The target is a putative PIN-family toxin of a toxin-antitoxin system from Candidatus Beckwithbacteria: MTKRLPRLVLDTNVYISAFLFGGNADKCLDLAREGEINLIISSEILLELAEKLSGKFFWTEKDIVKVIRRIGDLATMVQPKQKLECALAGKADYLVTGDKKHLLVLKSFQGIKIINPAELLAISS

The starting design is a 64-residue minibinder: MSYEEKVEEVKKMIRKLSELYGRTREEAEKALEEFEEFIKKNPKALDILYAILEVEIENYLRNQ

Modelled complex:
């Protein structure tokens, strides 16, 4: 392992995929739970996550509060920024997303590598 | 805790974060205004905002 853990920002939809469907997205969260990566997040990403869980997936307020607290225990927060700006502010090595149309096509942005959950797991194996 | 009491607690958390982040007076006032506008349109989101701010304050203090 390197001296410093990789620092990652996860797109909101990666969190949603992990919580609803599991799969590679949930395995990415397992890396954080196991101390293999350092998750970076912001209050804007948390709010976007909460809005989608409530509005699209009809989660109760109580269940949303529980996942907010779990993420808070697991991640390092930076000041409110959206996705790429959050990754810049957090000095992230990777932005992990499923957004093929807008984000993955960039491959990188100002030193931040943009990858999907399967690619992260391949690097971390 | 009543709804109004939670609103006041959230305002206190926003002021504390402004202090921790070293916000100017203008930035701090804007953060409160944004909260008030948001909760006026989304009154049922109060507990969610409370949790986010609580996590943010705890995370800041932990990572000092």

The site spans a helical face of the target, including Leu47, Glu61, Ile68, Arg69 and Gly72, and a loop from Ala75 to Gln79. The binder meets it mainly through its third helix. Each effect comes from comparing modelled complexes, so structures and outcomes alike are computed, not measured. Residues belong to the binder unless assigned to the target, and each mutant is built from and compared with the best so far, the working design.

What do Met13Tyr and Glu56His do? Met13 has no steady target contact, while Glu56 rests on target Met77.

Result: The mutant ranks lower. His56 adds hydrogen bonds to target Ser43 and the Val78 backbone, Tyr13 stays off the interface, and Arg62 loses its bond to target Ala75. These contacts do not clearly explain the drop.

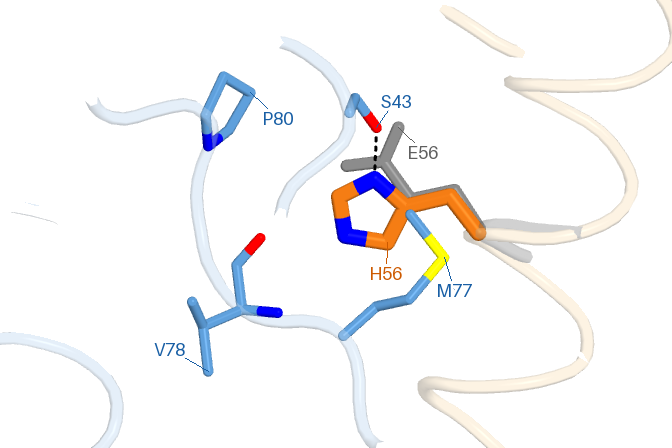
Glu56His near target Ser43, Met77 and Val78, with the old side chain gray, the new one orange and the target blue. Dashes in these pictures mark polar contacts in a single prediction; the discussion ignores those that don't recur across predictions.

How do Phe38Asp and Asn59Asp fare? Phe38 lies against target Leu47, and Asn59 hydrogen-bonds to the target backbone at Gly72, Ala75 and Met77.

Result: Predicted binding is reduced. Asp38 leaves the interface, and Asp59 keeps only the Met77 bond. Aspartate cannot donate hydrogen bonds to backbone carbonyls, which may contribute.

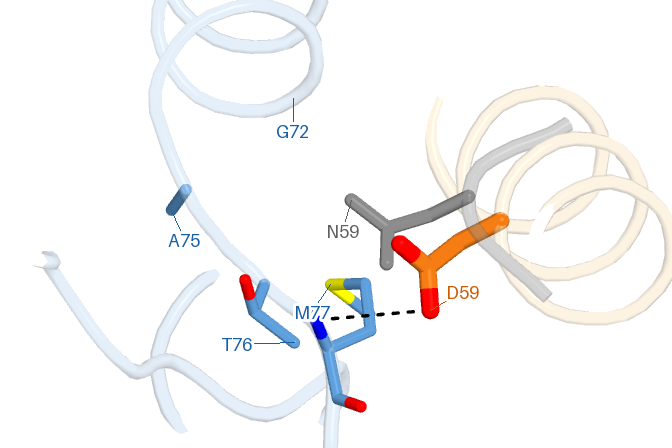
Asn59Asp beside target Gly72, Ala75 and Met77.

What about Ala45Met, Val55Thr and Glu56His? Ala45 grazes target Glu61, Val55 contacts target Ile68, Arg69 and Gly72, and Glu56 meets target Met77.

Result: This mutant ranks higher and becomes the working design. Met45 reaches target Ala50 and Glu51, Thr55 hydrogen-bonds to target Arg69, and His56 bonds to target Ser43 and Val78. Wider coverage may help, but no single mutation can be credited.

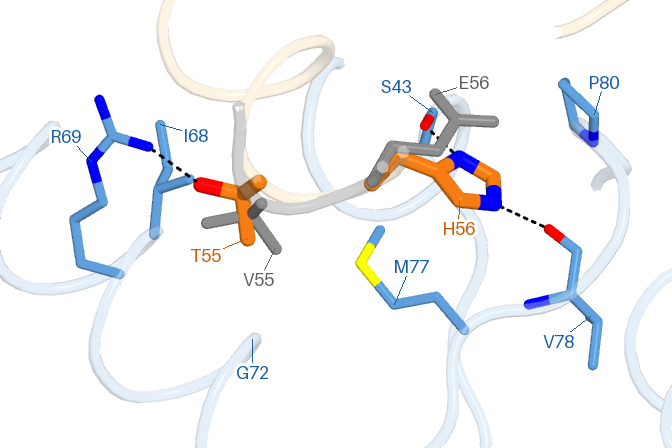
Glu56His and Val55Thr with target Ser43, Arg69 and Met77.

What follows from Ala51Ser and Arg62Ala? Ala51 sits against target Val65, and Arg62 hydrogen-bonds to the target Gly72 backbone.

Result: The pair is predicted to be strongly deleterious, and no reliable complex emerges. A hydroxyl facing a nonpolar patch or the loss of arginine's bond could be responsible.

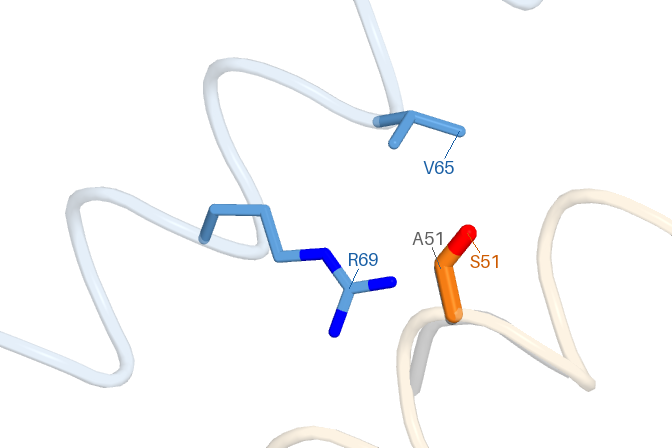
Ala51Ser overlaid on the earlier pose, near target Val65 and Arg69.

How does the complex respond to Ile48Lys and Arg62His? Ile48 contacts target Glu61 and Ile64, while Arg62 reaches target Gly72.

Result: The mutant ranks far lower, with its placement uncertain. Lysine may put charge into a snug contact, and histidine lacks arginine's reach.

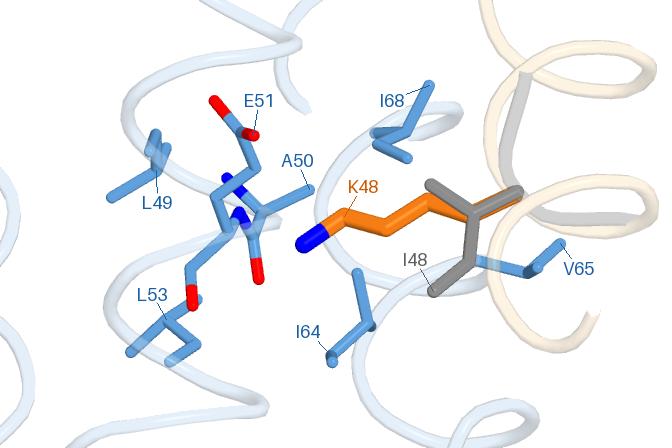
Ile48Lys overlaid on the earlier pose, near target Ile64, Val65 and Ile68.

What is the effect of Phe38His, Met45Tyr and Asn59Met? Phe38 covers target Leu47 and Glu51, Met45 meets target Ala50 and Glu51, and Asn59 bonds to the target backbone.

Result: Predicted binding is greatly reduced, and the model finds no dependable arrangement. Methionine cannot reproduce asparagine's hydrogen bonds, though the other mutations may also matter.

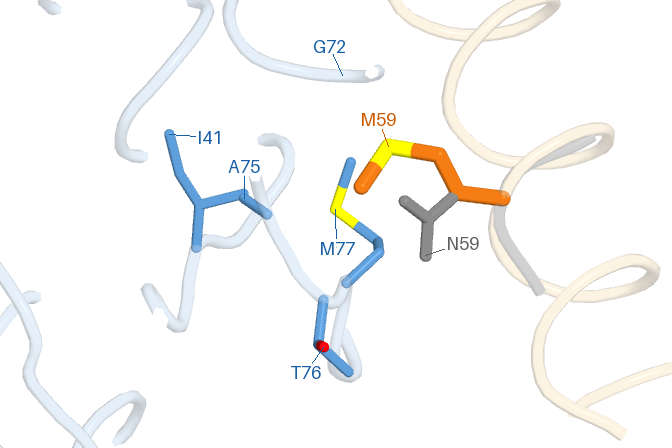
Asn59Met with target Gly72, Ala75 and Met77.

Where do Arg23Tyr, Ile48Tyr and Ala51Leu lead? Arg23 touches target Pro80 near the like-charged Lys81, Ile48 meets target Glu61 and Ile64, and Ala51 faces target Val65.

Result: The mutant underperforms in silico. Tyr23 bonds to the target Gln79 backbone, and Tyr48 and Leu51 both reach target Ile68. However, Glu54 loses its salt bridge and Thr55 its hydrogen bond to target Arg69, perhaps displaced by the added bulk.

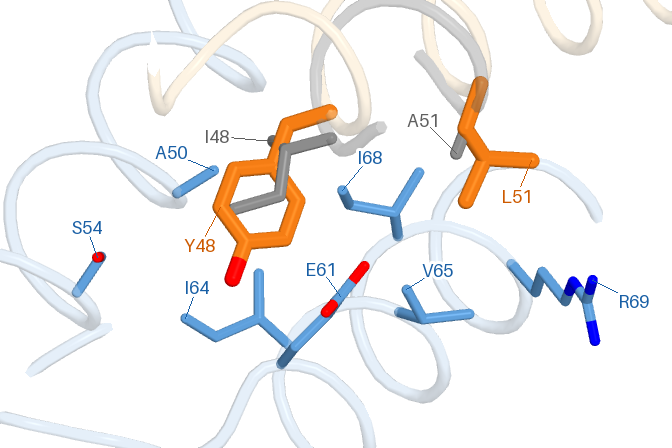
Ile48Tyr and Ala51Leu among target Ile64, Val65, Ile68 and Arg69.

What happens with Tyr3Phe and Leu53His? Neither original residue steadily touches the target.

Result: The pair is predicted to be beneficial and is carried forward into the working design. Both positions remain off the interface, while Asn59 regains contact with target Thr76 and Tyr21 leaves target Val78. The contacts offer no clear reason, so the effect may be indirect.

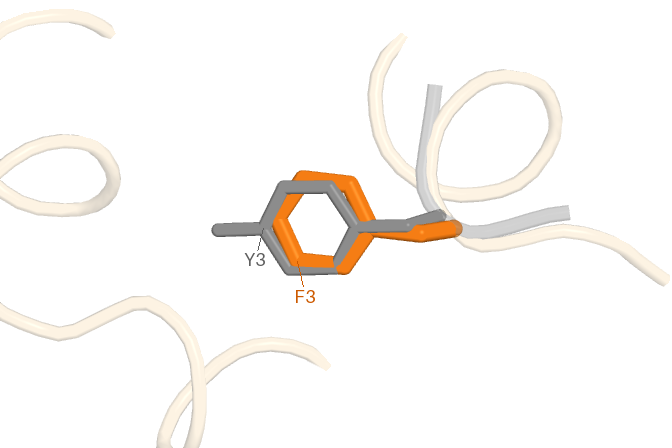
Tyr3Phe, with no target residue close enough to draw.

How do Asp47Glu, Ile52Val and Arg62Tyr compare? Asp47 lies by the like-charged target Glu61, Ile52 nestles among target Ser43, Leu46, Leu47 and Ile68, and Arg62 bonds to target Gly72.

Result: They are predicted to destabilize the complex. Glu47 still touches Glu61, but Val52 retains only Ile68 and Tyr62 has no steady partner. Thinner packing and the missing hydrogen bond are plausible causes.

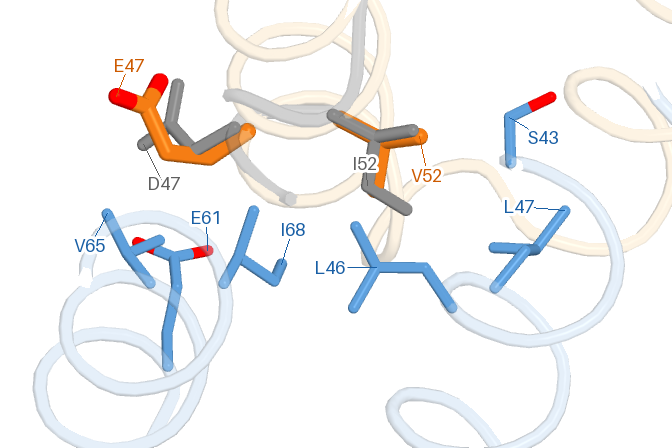
Ile52Val and Asp47Glu with target Leu46, Leu47, Glu61 and Ile68.

What comes of Lys44Arg, Asn59Trp and Asn63Gln? Lys44 brushes target Glu61, Asn59 bonds to target Gly72, Ala75 and Met77, and Asn63 skims target Ala75 and Thr76.

Result: The mutant ranks lower. Arg44 gains a salt bridge to Glu61, but Gln63 loses touch and Trp59 bonds only to Ala75. The new charge pair apparently cannot make up for the losses along the loop.

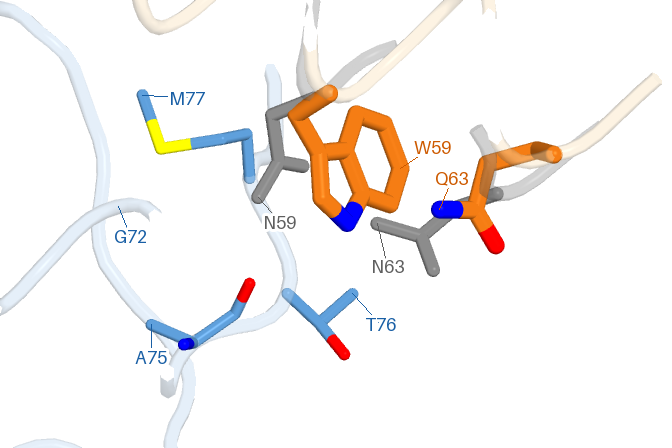
Asn59Trp and Asn63Gln beside target Ala75, Thr76 and Met77.

What do Glu19Ser, Asp47Pro and Thr55Val bring? Glu19 is off the interface, Asp47 adjoins target Glu61, and Thr55 now simply rests on target Gly72.

Result: Predicted binding is essentially unchanged, so the working design stays. Pro47 touches Glu61 without charge repulsion, although Ile48 loses that contact, and Val55 adds target Ile68 and Arg69. Threonine's hydroxyl seems dispensable here.

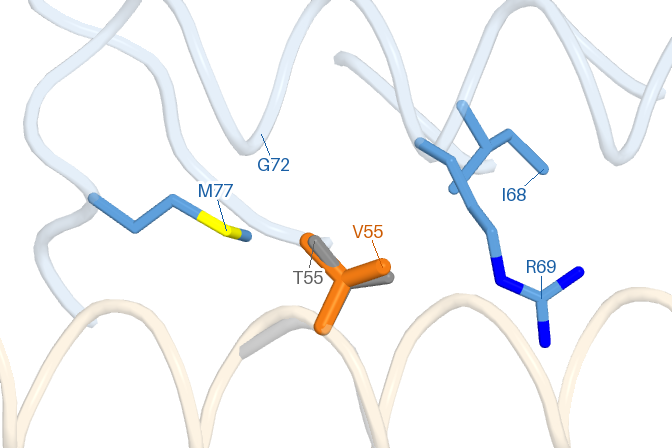
Thr55Val against target Ile68, Arg69 and Gly72.

What if Phe38Ile accompanies Asp47Pro and Thr55Val? Phe38 contacts target Leu47 and Glu51, with Asp47 by target Glu61 and Thr55 by target Gly72.

Result: The combination is predicted to be neutral and is not adopted. Pro47 keeps its contact and Val55 adds target Arg69, while Ile38 only grazes Leu47. An aromatic ring at 38 appears optional in this setting.

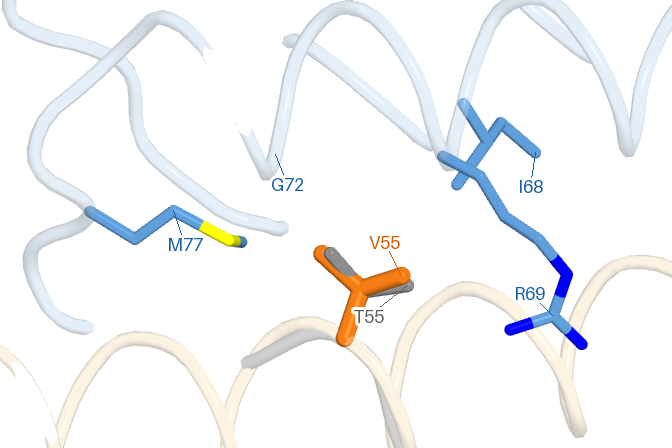
Thr55Val near target Arg69 and Gly72.

How do Leu17Ala, Glu54Trp and His56Phe perform? Leu17 has no steady target contact, Glu54 forms a salt bridge with target Arg69, and His56 at this stage just leans on target Met77.

Result: The mutant underperforms by a wide margin in silico. Phe56 keeps Met77, but neither Trp54 nor Ala17 engages the target. The lost salt bridge is one suspect, and shrinking Leu17 might also loosen the binder's fold.

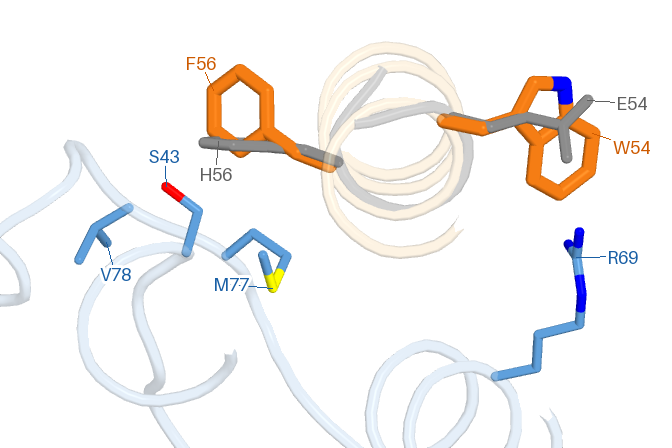
His56Phe and Glu54Trp with target Arg69 and Met77.

What about Asp47Thr, Ala51Leu and Ile52Val? The original residues touch target Glu61, Val65 and the patch around Leu47, respectively.

Result: They are predicted to destabilize the complex strongly. Thr47 keeps Glu61, Val52 loses Leu47, and Leu51 spreads onto target Ile68 and Arg69. The Glu54 salt bridge disappears in both Leu51 mutants, suggesting that leucine crowds it out.

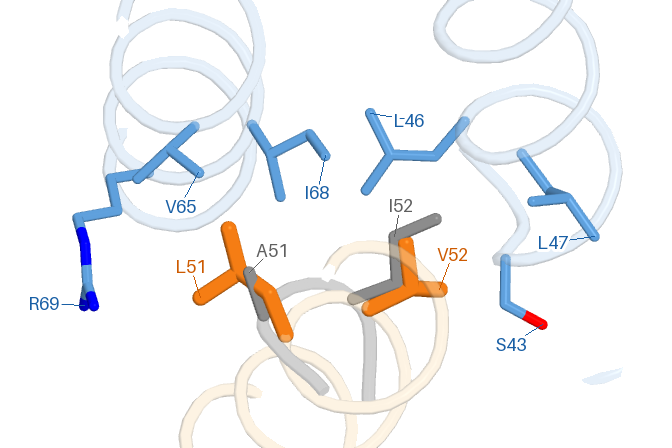
Ile52Val and Ala51Leu with target Leu47, Val65, Ile68 and Arg69.

What do Arg23Ile, Met45Leu and Asn59Gln change? Arg23 now hydrogen-bonds to target Gln79, Met45 meets target Ala50 and Glu51, and Asn59 holds the target backbone.

Result: The mutant ranks much lower and cannot be placed with confidence. Glutamine keeps the amide but may be too long to position it, and isoleucine cannot replace Arg23's bond.

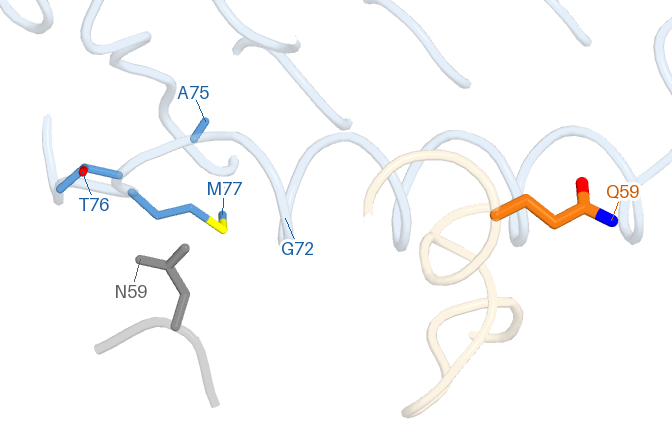
Asn59Gln overlaid on the earlier pose, by target Gly72, Ala75 and Met77.

How do Asp47Glu, Leu49Asn and Arg62Lys fare? Asp47 touches target Glu61, Leu49 touches target Leu47, and Arg62 bonds to target Gly72.

Result: Predicted binding is about the same, and the working design stands. Glu47 keeps its contact, Asn49 only skims Leu47, and Lys62 drops the Gly72 bond but brushes target Asp73. A long, positive side chain may therefore matter more than that particular bond.

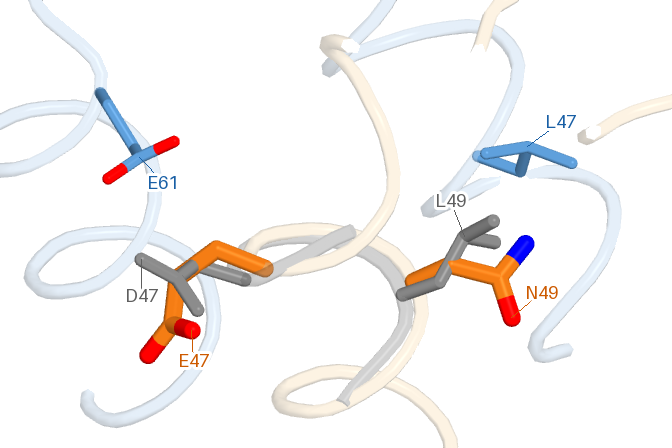
Asp47Glu and Leu49Asn near target Glu61 and Leu47.

What is the outcome of Ile48Leu, His56Tyr and Arg62Gln? Ile48 meets target Glu61 and Ile64, His56 meets target Met77, and Arg62 meets target Gly72.

Result: These mutations are predicted to be highly deleterious, leaving no trustworthy pose. Losing the charge at 62 fits the earlier pattern, but the altered shapes at 48 and 56 could contribute.

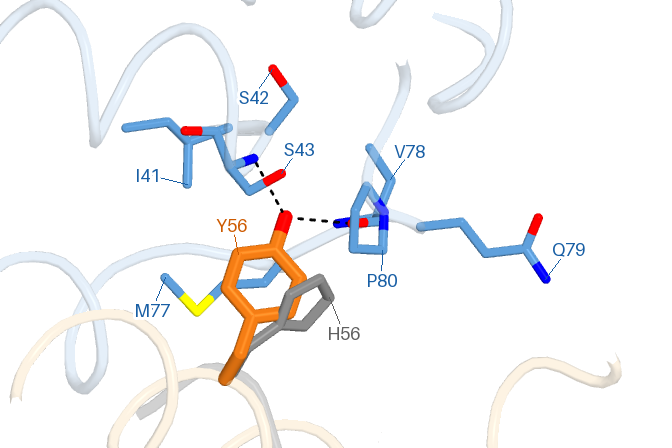
His56Tyr with target Ser43, Met77 and Val78.

The best design carries Tyr3Phe, Ala45Met, Leu53His, Val55Thr and Glu56His, ranks far higher than the start and has a confidently predicted interface: MSFEEKVEEVKKMIRKLSELYGRTREEAEKALEEFEEFIKKNPKMLDILYAIHETHIENYLRNQ

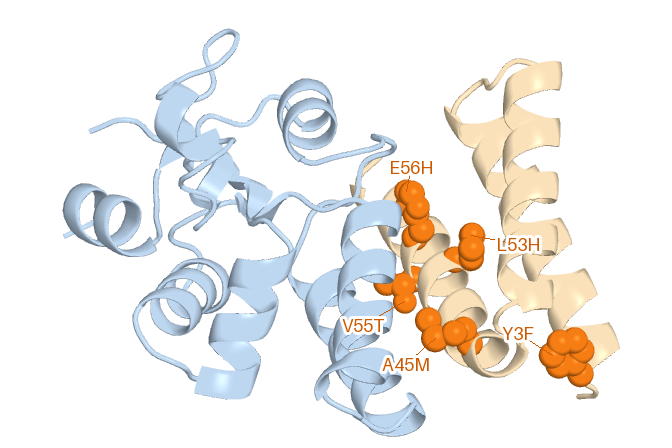
The final complex, with the target pale blue, the binder pale orange and side chains that differ from the start as orange spheres.

Because mutations always came in groups, preferences at single positions are inferences. The predictions favor a closely fitted helix with Ile48 against target Ile64, a small Ala51 against target Val65, and Ile52 filling the patch of target Leu46, Leu47 and Ile68. They also favor an acidic Glu54 paired with target Arg69, the short amide of Asn59 bonded to the target backbone at Gly72, Ala75 and Met77, and arginine or lysine at 62.

Met45 and His56 arrived together in an improved mutant and are worth keeping. Position 55 accepts threonine or valine, and 38, 47 and 49 tolerate some variation. The predictions argue against bulk at 51, shortening Ile52, replacing Ile48 or Asn59, and removing the charge at 54 or 62, even when the new side chain makes extra contacts.